User: The target is the energy transducer TonB from Moraxella atlantae, possibly just one domain of it. The site lies mostly on its strands, and the binder is an antibody Fv.

Target: MAQNNESIKFGNGDAAWKTKPNLNFSGNLARIIEVQNLSNMKVQLHVNDKGKINSVMITRSSGNAQVDSAVSQRLRSAKLKPFIRNGVAVSGIGNLTIQLH

Starting Fv: VH: DVQLQESGPSLVKPSQTLSLTCSVTGDSISNFVWSWIRKFPGNRLEYMGYVSHDGFTYYNPSLKSRISITRDTSKNQYYLDLNSVTTEDTATYYCANFLFDYWGQGTLVTVSA VL: DIVLTQSPATLSVTPGNSVSLSCRASQSVDDDLHWYQQKSHESPRLLIKFADERHSGIPSRFSGSGSGTDFTLSINSVETEDFGMYFCQQVDNMPMTFGGGTKLEIK

Predicted complex (target, then binder):
Amino acid sequence: MAQNNESIKFGNGDAAWKTKPNLNFSGNLARIIEVQNLSNMKVQLHVNDKGKINSVMITRSSGNAQVDSAVSQRLRSAKLKPFIRNGVAVSGIGNLTIQLH
Amino acid sequence: DVQLQESGPSLVKPSQTLSLTCSVTGDSISNFVWSWIRKFPGNRLEYMGYVSHDGFTYYNPSLKSRISITRDTSKNQYYLDLNSVTTEDTATYYCANFLFDYWGQGTLVTVSA
Amino acid sequence: DIVLTQSPATLSVTPGNSVSLSCRASQSVDDDLHWYQQKSHESPRLLIKFADERHSGIPSRFSGSGSGTDFTLSINSVETEDFGMYFCQQVDNMPMTFGGGTKLEIK
């Protein structure tokens, strides 16, 4: 797989999920998110030319390792629509803030 | 506790490849993302790039044709290769983790004929 | 690339007094700004992350504020060990970039 250092910003009208991450937690994780003062988590993603998330790198921890791991796992199960540049699907790096409210 | 230490030559001739090693102790490098940063004379810092826990790389576009960051998980080391150096590449080189809370001590590399 | 402009370039202070260091970004970086201290012949030391969050082990006399384009590092009652260089860094957009630094020196 060729390395692509292109920076891609996620936001309204740009990032289009093909399969949205399920960030509606239940059970113990939901309780932790409700009662602890967690930070909004930030991640950097490596995304291939088919929209697959190949790497989730935490740039800001929520403050809870179990939540960090669960969010990262849910992101790996999601898929983006491929990024298009000059009519061609490309791989790239995206930054994303995860709202935990 | 995580510790990082840079090693490599202190003098490199123009047009050669600058090669540095970062040795990590206190945790496995396969669990984290690892960076290279350099500081030029005059206190200008430049983020060079990283290698991720999944083996993916990011390179600063200013360096993309010349830079390579690799790792050897069996030695718990990651590496910087910078090709075709000039005197403008004279700097102190640091390894650091992705969150920038752990830094090596830095190593000065001079590029001179 | 996002340019970070630090001012002043040099700040002379008598120990015990308080100072503020400025970092201005060429475009909004939200709260994605870190502050570092670097003393002579040492590596950078993370002080403040995400504009206002003190890193573990950093004395409470250090504080950060700001968002968007204008950021401030405050040092309340400067101590002799605080003299050195201070850098800001934005992590909002790749490549990550650093400011040119402020030298804090004894008056």

How do they meet?

Model: The heavy chain (HC) covers target Gln44, His46, Ser55, Met57 and Thr59, while the light chain (LC) sets acidic side chains against target Lys42 and Arg60. Numbering is sequential along each chain, and residues without HC or LC belong to the target. All structures and binding effects here are computed predictions, not laboratory measurements. Each trial is compared with the baseline, the best design so far.

User: What does HC Phe98Leu/LC Phe50Tyr/LC Glu53Phe do?

Model: It scores far below the baseline. Originally HC Phe98 rests on Gln44, Met57 and Thr59, LC Phe50 lies against Lys42 and Arg60, and LC Glu53 forms a salt bridge with Arg60. Phenylalanine cannot keep that bridge, but the variant has no reliable placement, so the cause is uncertain.

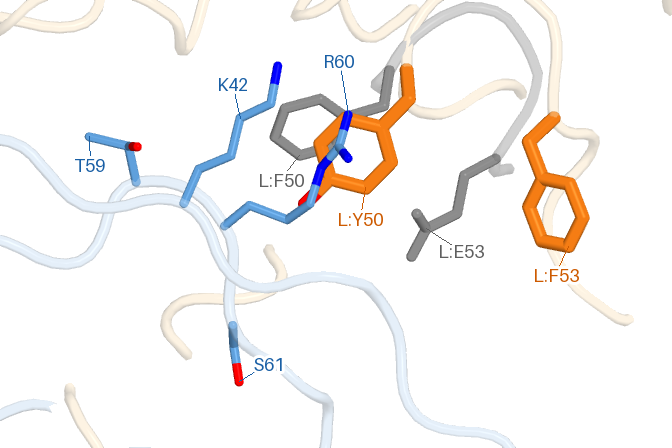
LC Phe50Tyr/LC Glu53Phe near Lys42 and Arg60, with old side chains gray, new ones orange and target residues blue. Here and below, any dashes link polar atoms that lie close in one sampled model; some don't hold up in repeat predictions, and the text doesn't count them.

User: And HC Tyr58Phe/LC Phe50Leu/LC Asp92Glu?

Model: A large predicted loss. HC Tyr58, against Asn5 and Ile93, loses its hydroxyl; LC Phe50 loses its ring; and LC Asp92, whose backbone hydrogen-bonds to Asn95, lengthens. The modelled complex is too uncertain to show which matters.

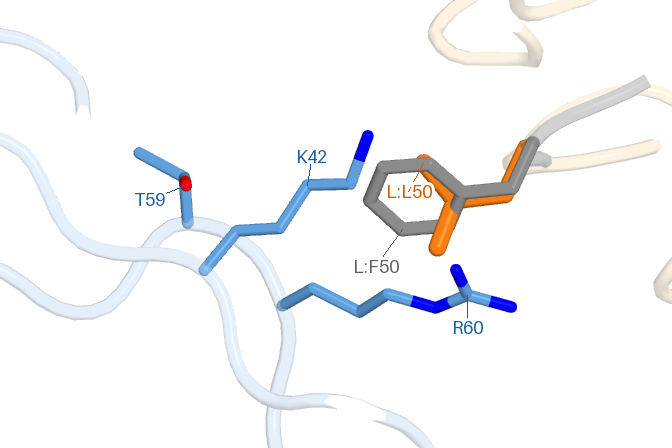
LC Phe50Leu, overlaid on the earlier pose, beside Lys42, Thr59 and Arg60.

User: What about HC Val33Phe/HC Phe98Trp?

Model: It is far inferior by the score. Both original side chains touch Met57, so enlarging them together may crowd it, though no dependable pose confirms this.

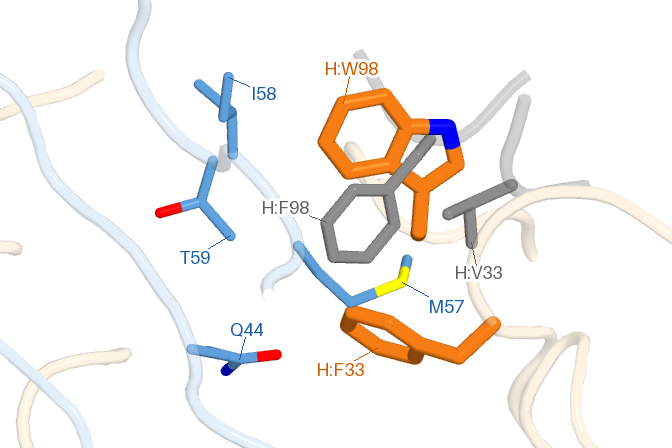
HC Val33Phe/HC Phe98Trp with Gln44, Met57 and Thr59.

User: How does HC Val33Pro/HC His53Gln fare?

Model: It scores above the baseline and replaces it. HC Pro33 keeps valine's contact with Met57, while HC Gln53 trades histidine's Met57 contact for a hydrogen bond to the Val56 backbone. HC Ser52 also gains a bond to Ser55. A flexible amide plausibly suits exposed strand backbone, although neither substitution is tested alone.

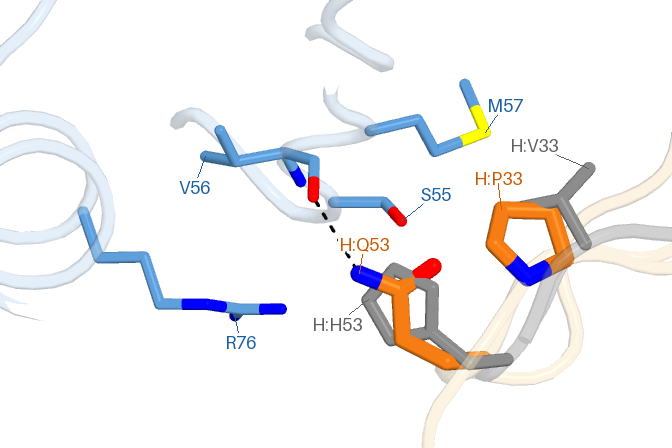
HC Val33Pro/HC His53Gln with Ser55, Val56 and Met57.

User: And HC Phe56Ile/LC Asp92Glu?

Model: It scores about level, so the baseline stays. Isoleucine covers His46 and Asn54 as phenylalanine does. Glutamate keeps the Lys9 salt bridge that LC Asp92 makes in this baseline and adds a backbone bond to Asn95, while the links from LC Asp30 to Lys9 and LC Asp31 to Arg60 disappear.

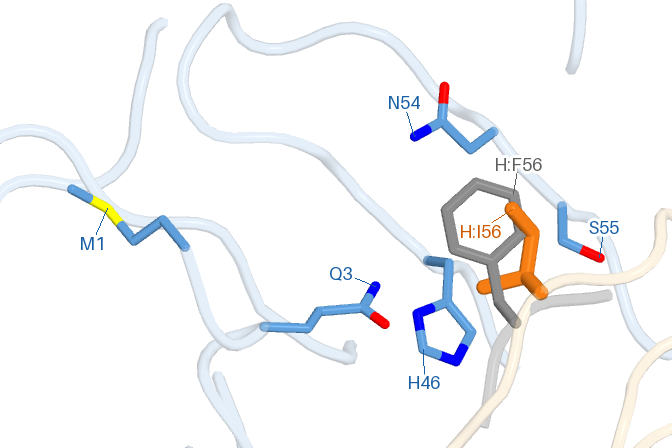
HC Phe56Ile beside His46, Asn54 and Ser55.

User: What comes of HC Tyr50Glu/HC Phe56Ser/HC Tyr58Asp?

Model: A large predicted loss, with no trustworthy pose. In the baseline, HC Tyr50 hydrogen-bonds to Gln44 and His46, and the three rings together cover a patch including Met57, Asn54 and Ile93. Smaller polar side chains probably leave it poorly covered.

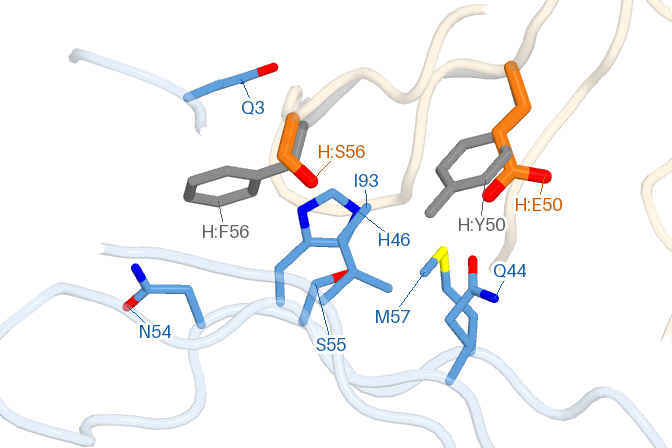
HC Tyr50Glu/HC Phe56Ser, overlaid on the earlier pose, with Gln44, His46, Asn54 and Met57.

User: And HC Phe56Ser/LC Phe50Tyr?

Model: This scores far below the baseline. Serine removes the ring lying on His46 and Asn54, and tyrosine adds a hydroxyl to the ring against Arg60. The new contacts cannot be modelled with confidence, and either substitution could be responsible.

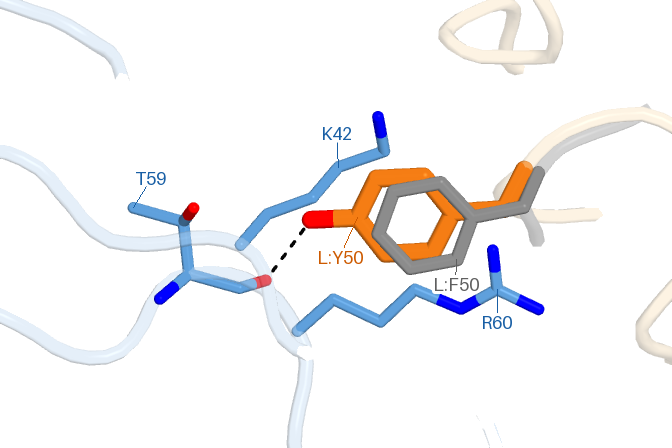
LC Phe50Tyr beside Lys42, Thr59 and Arg60.

User: What does HC Thr57Ile/HC Tyr58Thr do?

Model: It is inferior by the score. HC position 57 only grazes the target either way. HC Thr58 still touches Ile93 and hydrogen-bonds to Asn5 and His46, but these bonds may not repay the loss of tyrosine's broad surface. LC Met94 also leaves Ser7.

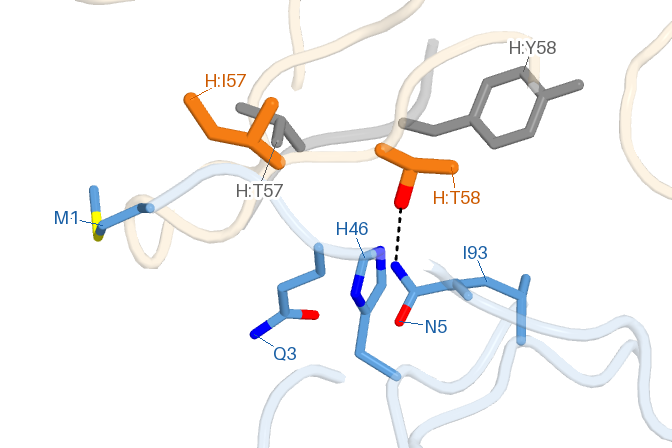
HC Thr57Ile/HC Tyr58Thr with Asn5, His46 and Ile93.

User: How about HC Phe56Tyr/HC Leu99His?

Model: A predicted gain, and both substitutions carry forward. HC Tyr56 retains His46 and Asn54 and reaches Ser55 too. Where leucine leans on Thr59, HC His99 hydrogen-bonds to the Ile58 backbone. Either addition may outweigh the contacts lost, which include the salt bridge from LC Asp31 to Lys42.

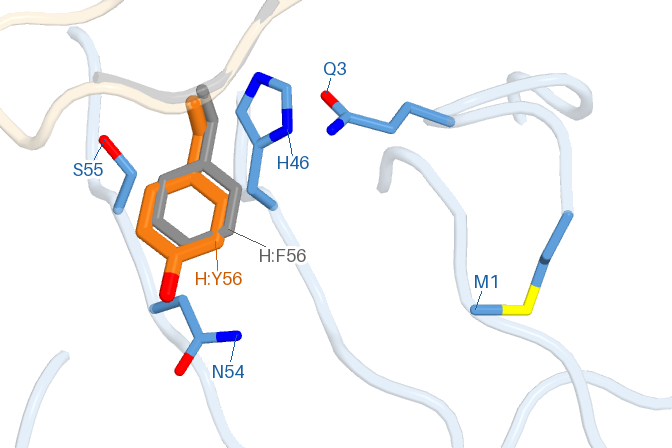
HC Phe56Tyr beside His46, Asn54 and Ser55.

User: And HC Ser52Tyr/HC Phe98Gly/LC Asp92His?

Model: It scores far below the baseline. A bulky ring replaces the serine bonded to Ser55, glycine strips away the side chain on Met57 and Thr59, and histidine removes the negative charge paired with Lys9. Each could hurt, but the prediction settles on no clear arrangement.

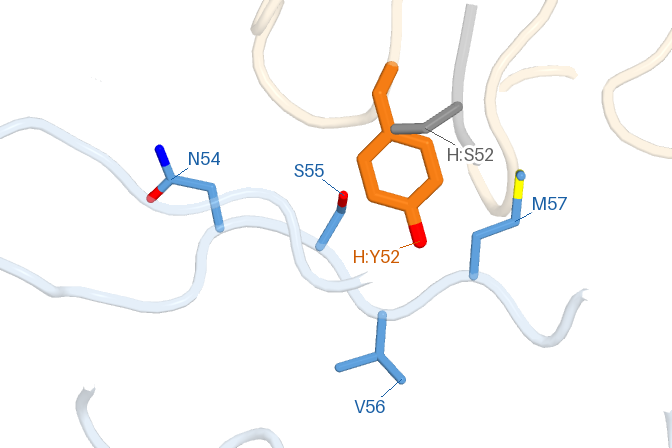
HC Ser52Tyr with Asn54, Ser55, Val56 and Met57.

User: What happens with HC Ser52Asn/LC His55Tyr/LC Asn93Gln?

Model: It is superior by the score and becomes the baseline. HC Asn52 preserves serine's Ser55 bond and Met57 contact, and LC position 55 has no stable target contact before or after. The longer LC Gln93 lies against Lys9, which asparagine only brushes. Elsewhere, HC His99 gains Thr59 and LC Met94 regains Ser7, while HC Phe98 leaves Met57. A closer fit around Lys9 may help, but the credit belongs to the set.

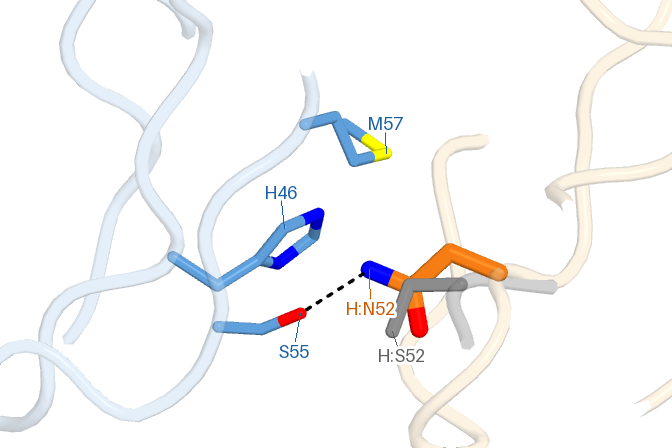
HC Ser52Asn with His46, Ser55 and Met57.

User: And HC Tyr56Gly/LC Asp31Pro/LC Asp92Glu?

Model: A large predicted loss, leaving the pose unresolved. Glycine deletes the ring on His46, Asn54 and Ser55, and proline removes an acid paired with Arg60. Since LC Asp92Glu, facing Lys9, appears earlier in a level trial, the other two are likelier causes.

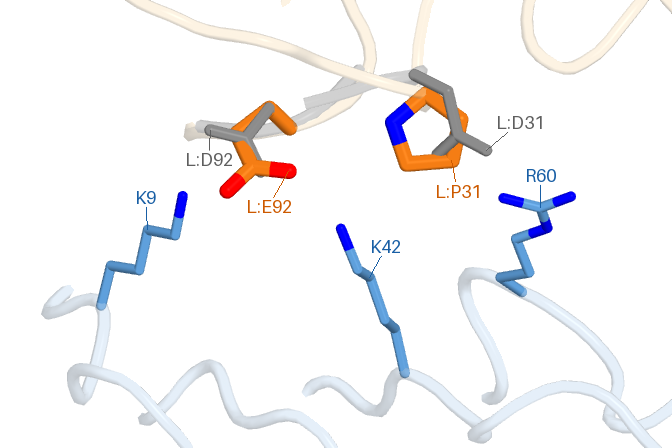
LC Asp31Pro/LC Asp92Glu, overlaid on the earlier pose, with Lys9, Lys42 and Arg60.

User: What about HC Tyr50Phe/HC Tyr58Pro?

Model: It is far inferior by the score. Lacking the hydroxyl, HC Phe50 loses the bonds to Gln44 and His46 and sits against His46 and Ile93. HC Pro58 still touches Asn5 and Ile93, but HC Asn52 and HC Gln53 lose their bonds to Ser55 and Val56. The missing hydroxyl or proline's constrained backbone could be shifting the loop.

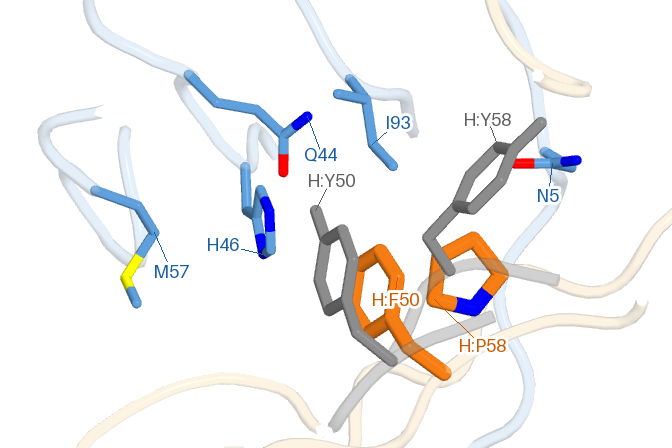
HC Tyr50Phe/HC Tyr58Pro with Asn5, Gln44, His46 and Ile93.

User: How does HC Asp54Glu/LC Phe50Lys fare?

Model: It scores far below the baseline. HC Glu54 keeps aspartate's Ser55 hydrogen bond and Arg76 salt bridge. LC Lys50, however, puts a positive charge beside Arg60 in place of a ring, and HC His99 loses Ile58 and Thr59. Repulsion is the likelier explanation, though it is not isolated.

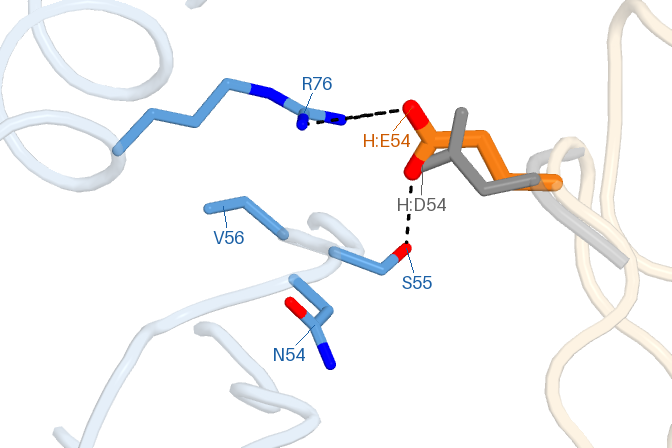
HC Asp54Glu with Ser55 and Arg76.

User: And HC Tyr50Trp/LC Gln93Glu?

Model: A predicted loss. Tryptophan keeps the Gln44 bond and Met57 contact and reaches Ile93, but gives up His46. LC Glu93 turns the Lys9 contact into a salt bridge. HC Asp54 and HC Tyr56 no longer sit snugly on Ser55, suggesting that the larger ring disturbs its neighbours.

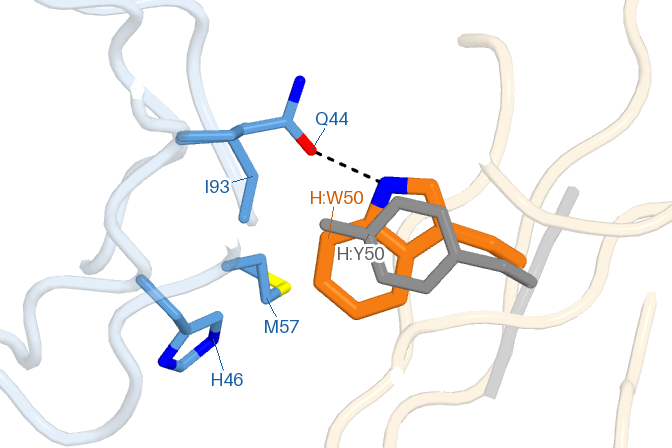
HC Tyr50Trp with Gln44, His46, Met57 and Ile93.

User: What does HC Thr57Pro/HC Tyr58Gln/LC Asp92Glu do?

Model: The predicted loss is large. HC Pro57 remains peripheral, while HC Gln58 keeps Ile93 and bonds to Gln44 but leaves Asn5. The backbone bond from HC Tyr59 to Asn5 goes too, and LC Glu92 loses hold of Lys9. Weakened contacts on both chains may add up.

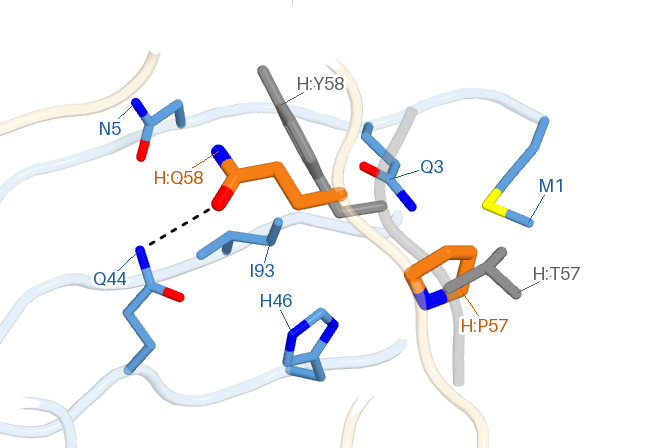
HC Thr57Pro/HC Tyr58Gln with Asn5, Gln44, His46 and Ile93.

User: And HC Tyr59Val/LC Gln93Glu?

Model: It scores below the baseline. Valine preserves the backbone bond to Asn5, but LC Glu93 loses glutamine's contact with Lys9, and LC Asp30 loses its bridge to Lys42. Another acid may fit poorly among so many, though its Lys9 pairing differs between trials and the contacts leave the cause open.

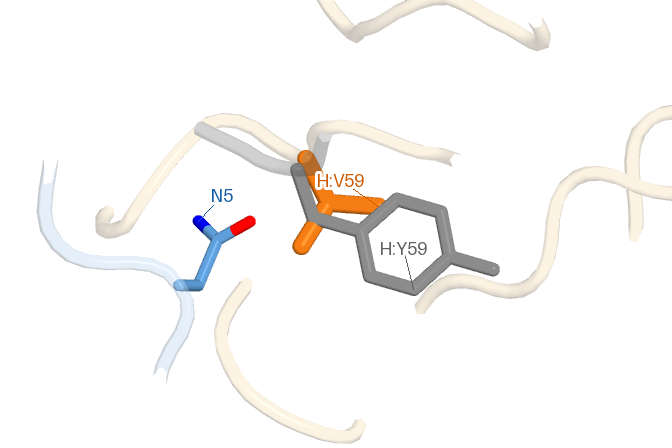
HC Tyr59Val beside Asn5.

User: Which design is best overall?

Model: The one carrying HC Val33Pro/HC Ser52Asn/HC His53Gln/HC Phe56Tyr/HC Leu99His/LC His55Tyr/LC Asn93Gln. It scores far above the start, and its interface is confidently predicted, although HC Lys64 sits near the like-charged Arg85.

Its sequence: VH: DVQLQESGPSLVKPSQTLSLTCSVTGDSISNFPWSWIRKFPGNRLEYMGYVNQDGYTYYNPSLKSRISITRDTSKNQYYLDLNSVTTEDTATYYCANFHFDYWGQGTLVTVSA VL: DIVLTQSPATLSVTPGNSVSLSCRASQSVDDDLHWYQQKSHESPRLLIKFADERYSGIPSRFSGSGSGTDFTLSINSVETEDFGMYFCQQVDQMPMTFGGGTKLEIK

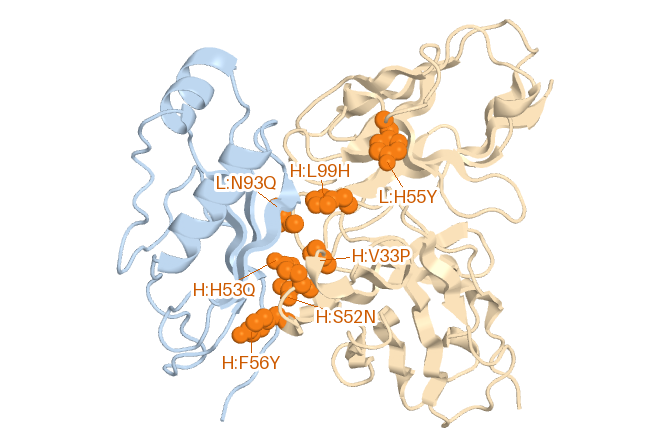
The final complex, with the target pale blue, the binder pale orange and side chains that differ from the start as orange spheres.

User: What does this target want from a binder?

Model: The predictions favor an aromatic centre bordered by hydrogen bonds, although grouped substitutions make each preference an inference. HC Tyr50 bonds to Gln44 and His46, HC Tyr58 covers Asn5 and Ile93, and HC Phe98 meets Thr59. HC position 56 suits a bulky side chain, tyrosine in the best design, and a compact HC Pro33 fits against Met57. Around them, polar HC Asn52 and HC Asp54 engage Ser55, the latter also pairing with Arg76, while HC Gln53 and HC His99 reach strand backbone.

For the basic patch of Lys9, Lys42 and Arg60, they favor acids at LC positions 30, 31, 32, 53 and 92, with LC Phe50 against Arg60 and neutral LC Gln93 against Lys9.

They disfavor designs that replace HC Tyr50, HC Tyr58, HC Phe98 or LC Phe50, shrink HC position 56 to serine or glycine, put proline at HC position 57 or 58, or bring a positive charge next to Arg60.